Scientist: A tryptophan in one of the target's loops stands out at this site, with an antibody Fv gathered around it. The target is the archaeal UPF0235 protein CMA63_03650.

Target sequence: MTCRIAPICRLINGQVVWLNVALASCIQSTLDGAVLIDVEVLPGSKRQGIIGFNQWRGKLTVAVRAEARNGMANQAVVHVMATSLSLSTSKMHVVSGAKSRIKKVRIEGVHSDHLIEKITTLVEG

Starting Fv: VH: QVQLQQSGAELVRPGTSVKVSCKASGYTFTVYSIEWIKQRPGQGLEWIGVIYPRLGETNYNEKFRVKATLTADKSSSTAYMQLSSLTSDDSAVYFCARGSGDYWGQGTLVTVSA VL: DIVMTQAAPSVPVTPGESVSISCRSSKSLLDSSGNNQLFWFLQRPGQSPQVLIYRGSNRFSGVPDRFSGSGSGTAFTLRISRVEAEDVGVYYCMQGVESPPTFGSGTRLEIK

Here is the predicted structure of the unmutated complex.
Amino acid sequence: MTCRIAPICRLINGQVVWLNVALASCIQSTLDGAVLIDVEVLPGSKRQGIIGFNQWRGKLTVAVRAEARNGMANQAVVHVMATSLSLSTSKMHVVSGAKSRIKKVRIEGVHSDHLIEKITTLVEG
Amino acid sequence: QVQLQQSGAELVRPGTSVKVSCKASGYTFTVYSIEWIKQRPGQGLEWIGVIYPRLGETNYNEKFRVKATLTADKSSSTAYMQLSSLTSDDSAVYFCARGSGDYWGQGTLVTVSA
Amino acid sequence: DIVMTQAAPSVPVTPGESVSISCRSSKSLLDSSGNNQLFWFLQRPGQSPQVLIYRGSNRFSGVPDRFSGSGSGTAFTLRISRVEAEDVGVYYCMQGVESPPTFGSGTRLEIK
């Protein structure tokens, strides 16, 4: 196991402490070079953005202004994520959970480690 | 080590308000949500709502939408729950918890007495 | 709201024996990513609840392997093998698939 962020990767009582543990539970690399991320949508929000993790549900929480209606939340989730991460919306698609607040988003053209770093910096700011 | 430290017990009169605090330590406060749970004596658990400290967004159980107001102060890593227009039905232990309940505060007893 | 049912309000057990605690939901807890959003908590007398099992079958760090969760969809079981005196308390299931999250009424484990 390679620890890429050494100051935050240390053993405590024989356990590795990972600041990225929540993201590791919701991000998967694909064999064709894309990344899948599990999200939970908070619809109808006054502010929108990537707002945190639920480690035990394994979801990144994304707040959107759009109400929970067919198709509206999906476009809003993609838009919020792309804007927040400075990535192209054309490279992001909801691939599961179109009618659910729990969605799987496919992101092309980014390595999982880079995505984890971007999200971590964002939610810690 | 992750810790959620809640404020002490409250004895209050009907019709007043109370504010319970939940101070987080041992992790980056903005990364995880804080959820609030009510437990009446000898009874089960009711989810009140959640606050996401990074932007202050909330989501409430509809049963508590008027009763509870959730806030967070990033500078002190503290979440708050205010209960308004108190009645005897609000007498309970109130817990704060991180995420889906992997770490819980010790609970705050609120007693509403005439 | 999803109704979580724990049919047994209490379960007596002899130390060293095994016990199973059941939880049923009024709706499937399987999310769109293939995870069962079902959680088990233990509340020991005078203490806060503590998580034992997350997402149906995953033990939280430090939870002994004599605790195991199983089930899918609408029916879930917490099994405790070789019950110890410290296992006394109320066991709650909780669903996290829909807002608001909801708890079962609890099952009290008692040493007989």

Colleague: That is Trp56, numbering each chain sequentially rather than by an antibody scheme. The structures and every shift in binding are computed, and no measurement confirms them. Each mutant is compared with the baseline, the best design so far.

Scientist: What happens with VL Y54L+E98L? Framework Tyr54 rests against the target's Trp56, while Glu98 in CDR-L3 makes no lasting contact.

Colleague: It ranks far worse, and the mutant cannot be placed reliably on the target. Losing an aromatic partner for Trp56 is a plausible cause, but the Glu98 mutation may contribute.

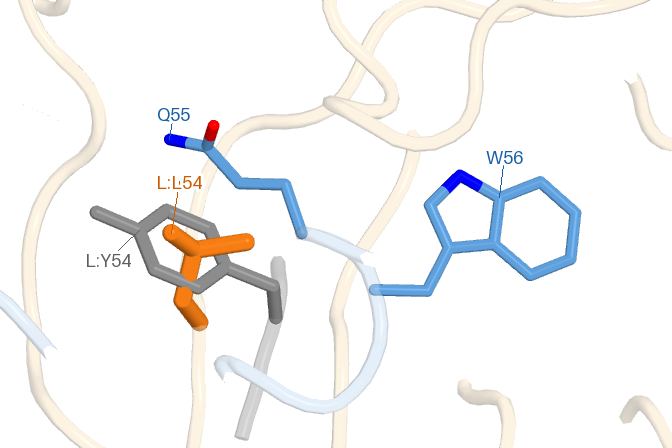
VL Y54L near the target's Gln55 and Trp56, with the old side chain gray, the new one orange and target residues blue. Throughout, dashed lines are the polar contacts of just the one model drawn; the discussion ignores those that don't recur across predictions.

Scientist: And VH Y52Q? That CDR-H2 tyrosine lies against the target's Leu42, Ile51 and Thr61.

Colleague: The predicted loss is large, with no dependable bound structure. Those strand residues form a mostly nonpolar surface, which a flexible, polar glutamine probably covers less well than a broad ring.

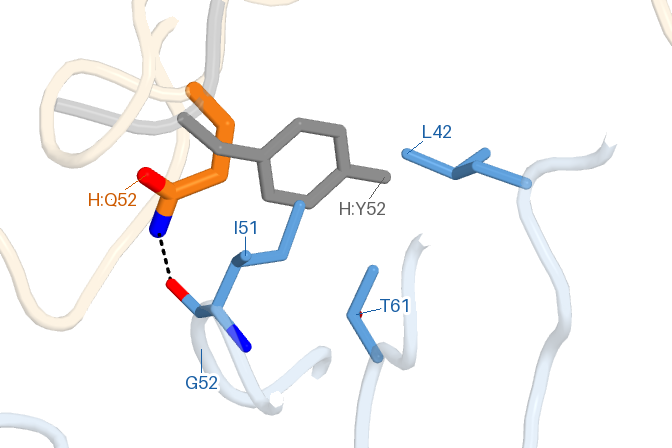
VH Y52Q with the target's Leu42, Ile51, Gly52 and Thr61.

Scientist: Suppose VL Tyr54, beside the target's Trp56, changes alone through Y54W.

Colleague: That ranks worse, and the binding geometry becomes uncertain. Being aromatic is apparently not enough. The bulkier indole may not fit where tyrosine does.

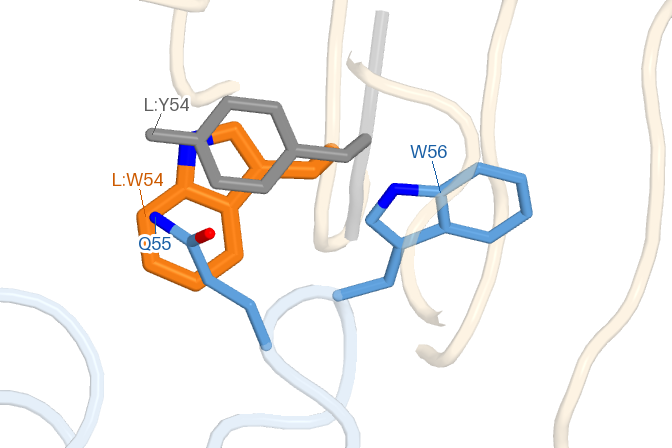
VL Y54W beside the target's Gln55 and Trp56.

Scientist: In CDR-H2, VH Arg54 hydrogen-bonds to the target backbone at Ile50 and Leu122 and leans on Leu122 and Val123. What does R54S do?

Colleague: It is strongly disfavored by the calculation, and no clear binding arrangement emerges. Serine is presumably too short to fill the space between the target's strand and helix.

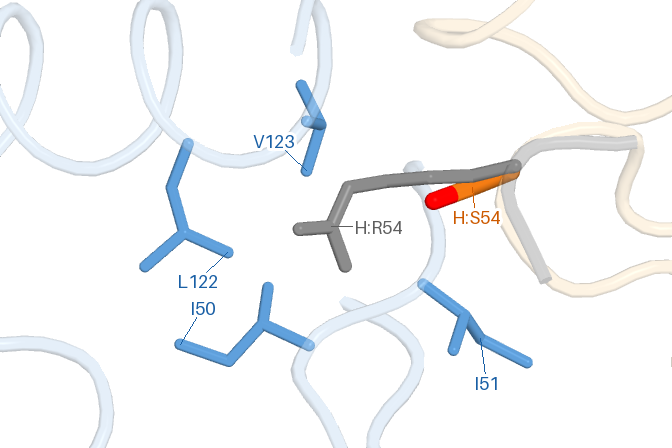
VH R54S among the target's Ile50, Ile51, Leu122 and Val123.

Scientist: How about VH G99E in CDR-H3? The glycine only grazes the target's Asn54.

Colleague: It ranks better and becomes the baseline. Glu99 lies against the target's Asn54 and Trp56 and hydrogen-bonds to Gln55, including its backbone. Reaching this loop seems to outweigh losses elsewhere, such as the backbone bond between VH Val31 and the target's Phe53.

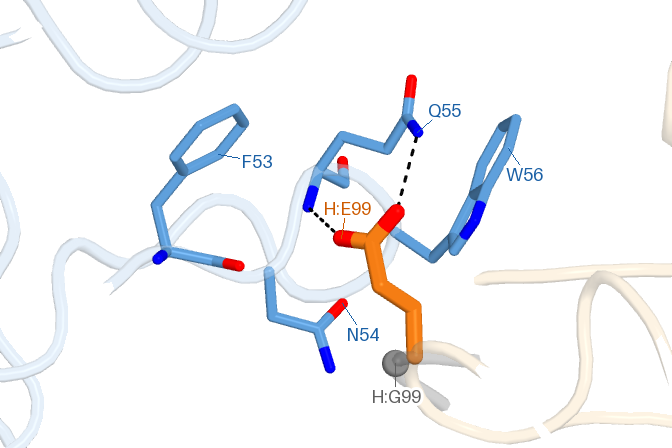
VH G99E with the target's Phe53, Asn54, Gln55 and Trp56.

Scientist: Take VH Y52V with VL Y54F. The first tyrosine covers the target's Leu42, Ile51 and Thr61, and the second meets Trp56.

Colleague: Together they bring a large predicted loss and no trustworthy placement. Valine may be too small for that surface, and phenylalanine lacks tyrosine's hydroxyl, but their effects cannot be separated.

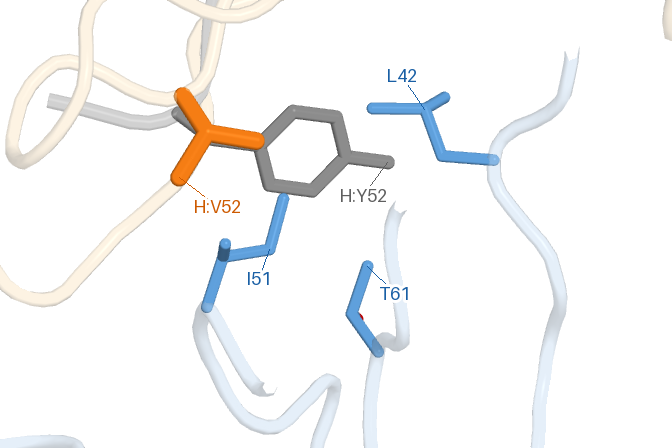
VH Y52V facing the target's Leu42, Ile51 and Thr61.

Scientist: VH Ser100 hydrogen-bonds to the target's Asn54 and Arg57. What about S100E?

Colleague: It is computed to be highly unfavorable. Yet Glu100 keeps the Asn54 bond, presses against Trp56 and Arg57, and forms a salt bridge with Arg57, so the contacts don't explain the result. Perhaps another carboxylate beside VH Glu99 crowds too much negative charge together.

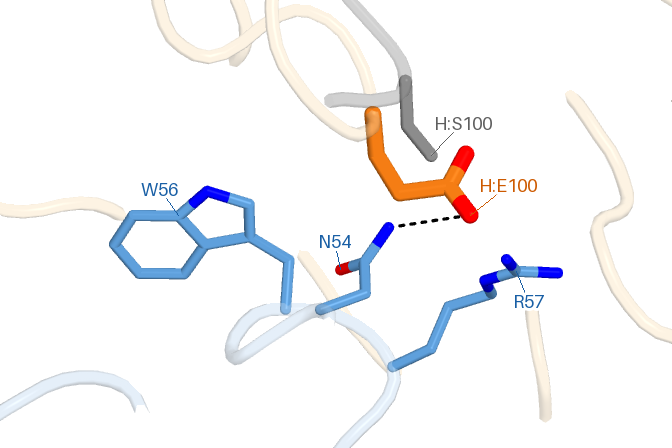
VH S100E with the target's Asn54, Trp56 and Arg57.

Scientist: In CDR-L1, VL Ser33 hydrogen-bonds to the target's Asp38 and Lys104. How does S33T fare?

Colleague: It is expected to help, and it joins VH G99E in the baseline. Thr33 nestles against the target's Asp38, Lys103 and Lys104 and hydrogen-bonds to Lys59. Next door, VL Ser32 regains backbone bonds with Ser96 and Ile102. The added methyl probably improves the fit while the hydroxyl still serves these charged surroundings.

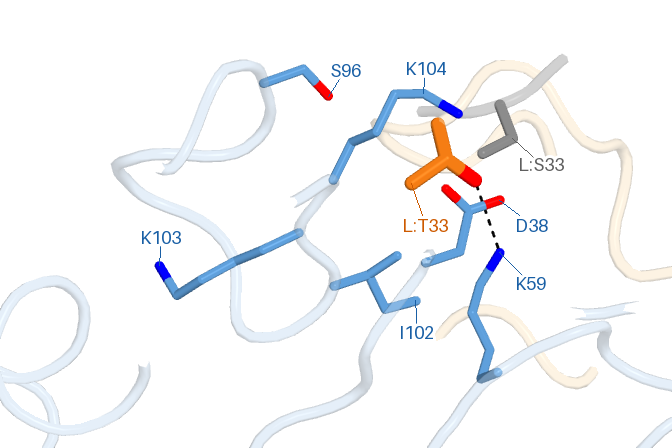
VL S33T amid the target's Asp38, Lys59, Ser96, Ile102, Lys103 and Lys104.

Scientist: Consider VH R54K with VL S32E+T33V+Y54I. VH Arg54 bonds to the target backbone at Ile50 and Leu122. In VL, Ser32 bonds to Ser96 and Ile102, Thr33 to Lys59, and Tyr54 touches Trp56.

Colleague: The combination ranks far worse. VH Lys54 finds the target backbone at Leu122, Val123 and Gly125 but misses Ile50. In VL, Glu32 gives up the Ile102 bond, Val33 has no hydroxyl for Lys59, and Ile54 hardly reaches Trp56. Any of these could contribute.

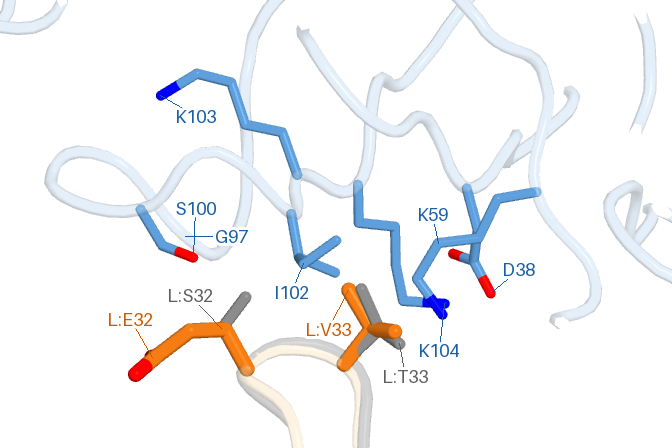
VL S32E+T33V near the target's Asp38, Lys59, Gly97, Ser100, Ile102, Lys103 and Lys104.

Scientist: And VH L55K? The leucine sits against the target's Arg47 and Ile51, and its backbone bonds to Arg47.

Colleague: That is expected to hurt badly. Lys55 only brushes Arg47 and leaves Ile51, while CDR-H1 loses contacts with the target's Phe53, Val123 and Glu124. A positive charge next to an arginine, in place of nonpolar packing, probably unsettles this side of the interface.

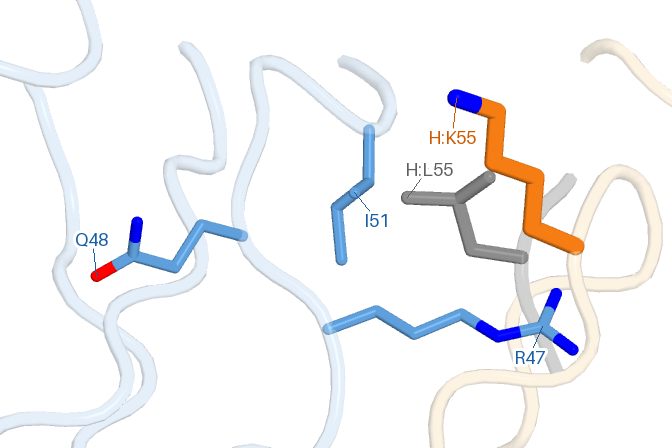
VH L55K beside the target's Arg47, Gln48 and Ile51.

Scientist: What of VH R54L+E99G+S100I with VL F60A? Arg54 links the target's Ile50 and Leu122, Glu99 contacts Asn54 through Trp56, Ser100 bonds to Asn54, and Phe60 touches Trp56.

Colleague: The calculation favors the set, so it becomes the baseline, undoing G99E and keeping VL S33T. VH Leu54 fits against the target's Ile51 and Val123, suggesting that nonpolar bulk can stand in for arginine's hydrogen bonds. Gly99 bonds to Asn54 through its backbone, Ile100 just skims Trp56, and the VH Val31 backbone bond with Phe53 returns. VL Ala60 still touches Trp56, now joined by VL Val51. No single mutation can take the credit.

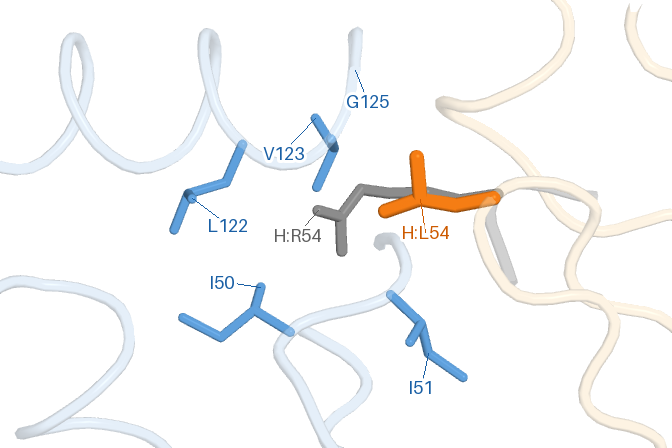
VH R54L with the target's Ile50, Ile51, Leu122, Val123 and Gly125.

Scientist: How does VH S33G+D102T compare? Ser33 in CDR-H1 has no persistent target contact, and Asp102 in CDR-H3 lies against the target's Trp56.

Colleague: This is a predicted gain, and both mutations carry forward. Gly33 makes no steady contact either, Thr102 stays against Trp56, and VH Gly99 loses its Asn54 bond, so the contacts offer little explanation. An uncharged neighbor might suit the indole better, or glycine might let its loop relax.

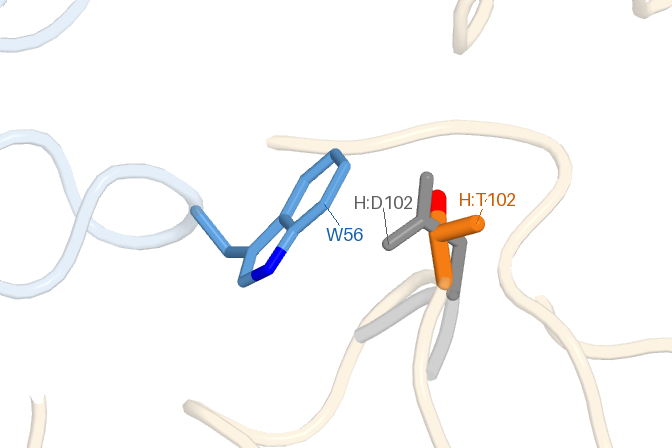
VH D102T next to the target's Trp56.

Scientist: VL Ser99 in CDR-L3 scarcely reaches the target's Arg101. What does S99F do?

Colleague: It ranks about the same, so the baseline stays. Phe99 does settle against Arg101, but contact with a flexible loop side chain may add little.

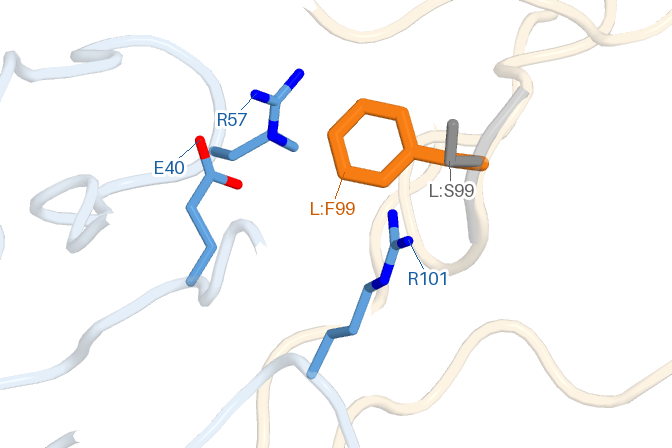
VL S99F near the target's Glu40, Arg57 and Arg101.

Scientist: And VL R55I? This CDR-L2 arginine hydrogen-bonds to the target backbone at Gln55 and Trp56 and lies along Arg57.

Colleague: It is computed to be unfavorable and is not kept. Ile55 still touches Arg57, but its side chain cannot donate hydrogen bonds, which likely loosens the hold on that loop.

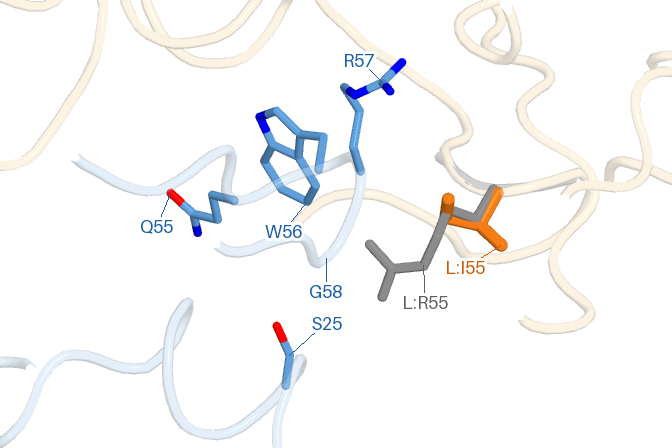
VL R55I with the target's Ser25, Gln55, Trp56, Arg57 and Gly58.

Scientist: Which design comes out best overall?

Colleague: The one carrying VH S33G+R54L+S100I+D102T and VL S33T+F60A. It ranks far better than the start, and its interface is predicted with confidence.

Final Fv: VH: QVQLQQSGAELVRPGTSVKVSCKASGYTFTVYGIEWIKQRPGQGLEWIGVIYPLLGETNYNEKFRVKATLTADKSSSTAYMQLSSLTSDDSAVYFCARGIGTYWGQGTLVTVSA VL: DIVMTQAAPSVPVTPGESVSISCRSSKSLLDSTGNNQLFWFLQRPGQSPQVLIYRGSNRASGVPDRFSGSGSGTAFTLRISRVEAEDVGVYYCMQGVESPPTFGSGTRLEIK

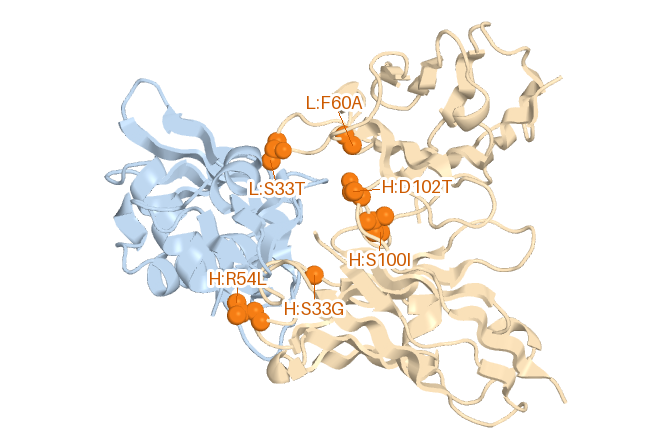
The final complex, with the target pale blue, the binder pale orange and side chains that differ from the start as orange spheres.

Scientist: So what does this target want from a binder?

Colleague: The predictions favor enclosing its Trp56 with aromatic and other uncharged side chains: VL Phe39, Val51 and Tyr54, and VH Thr102. VL Arg55 supplies hydrogen bonds to that loop's backbone. The nonpolar surface around the target's Leu42, Ile51 and Val123 suits a ring at VH 52 and leucine at VH 55. VH 54 appears to need bulk, with leucine present in the best design. Near the target's Asp38, Lys59 and Lys104, VL Thr33 offers both packing and a hydroxyl, while VL Asp31 pairs with Lys59.

They argue against glutamine at VH 52, serine at VH 54, lysine at VH 55, tryptophan at VL 54 and isoleucine at VL 55. Glutamate at VH 100 is also disfavored, at least beside Glu99, even though it forms a salt bridge.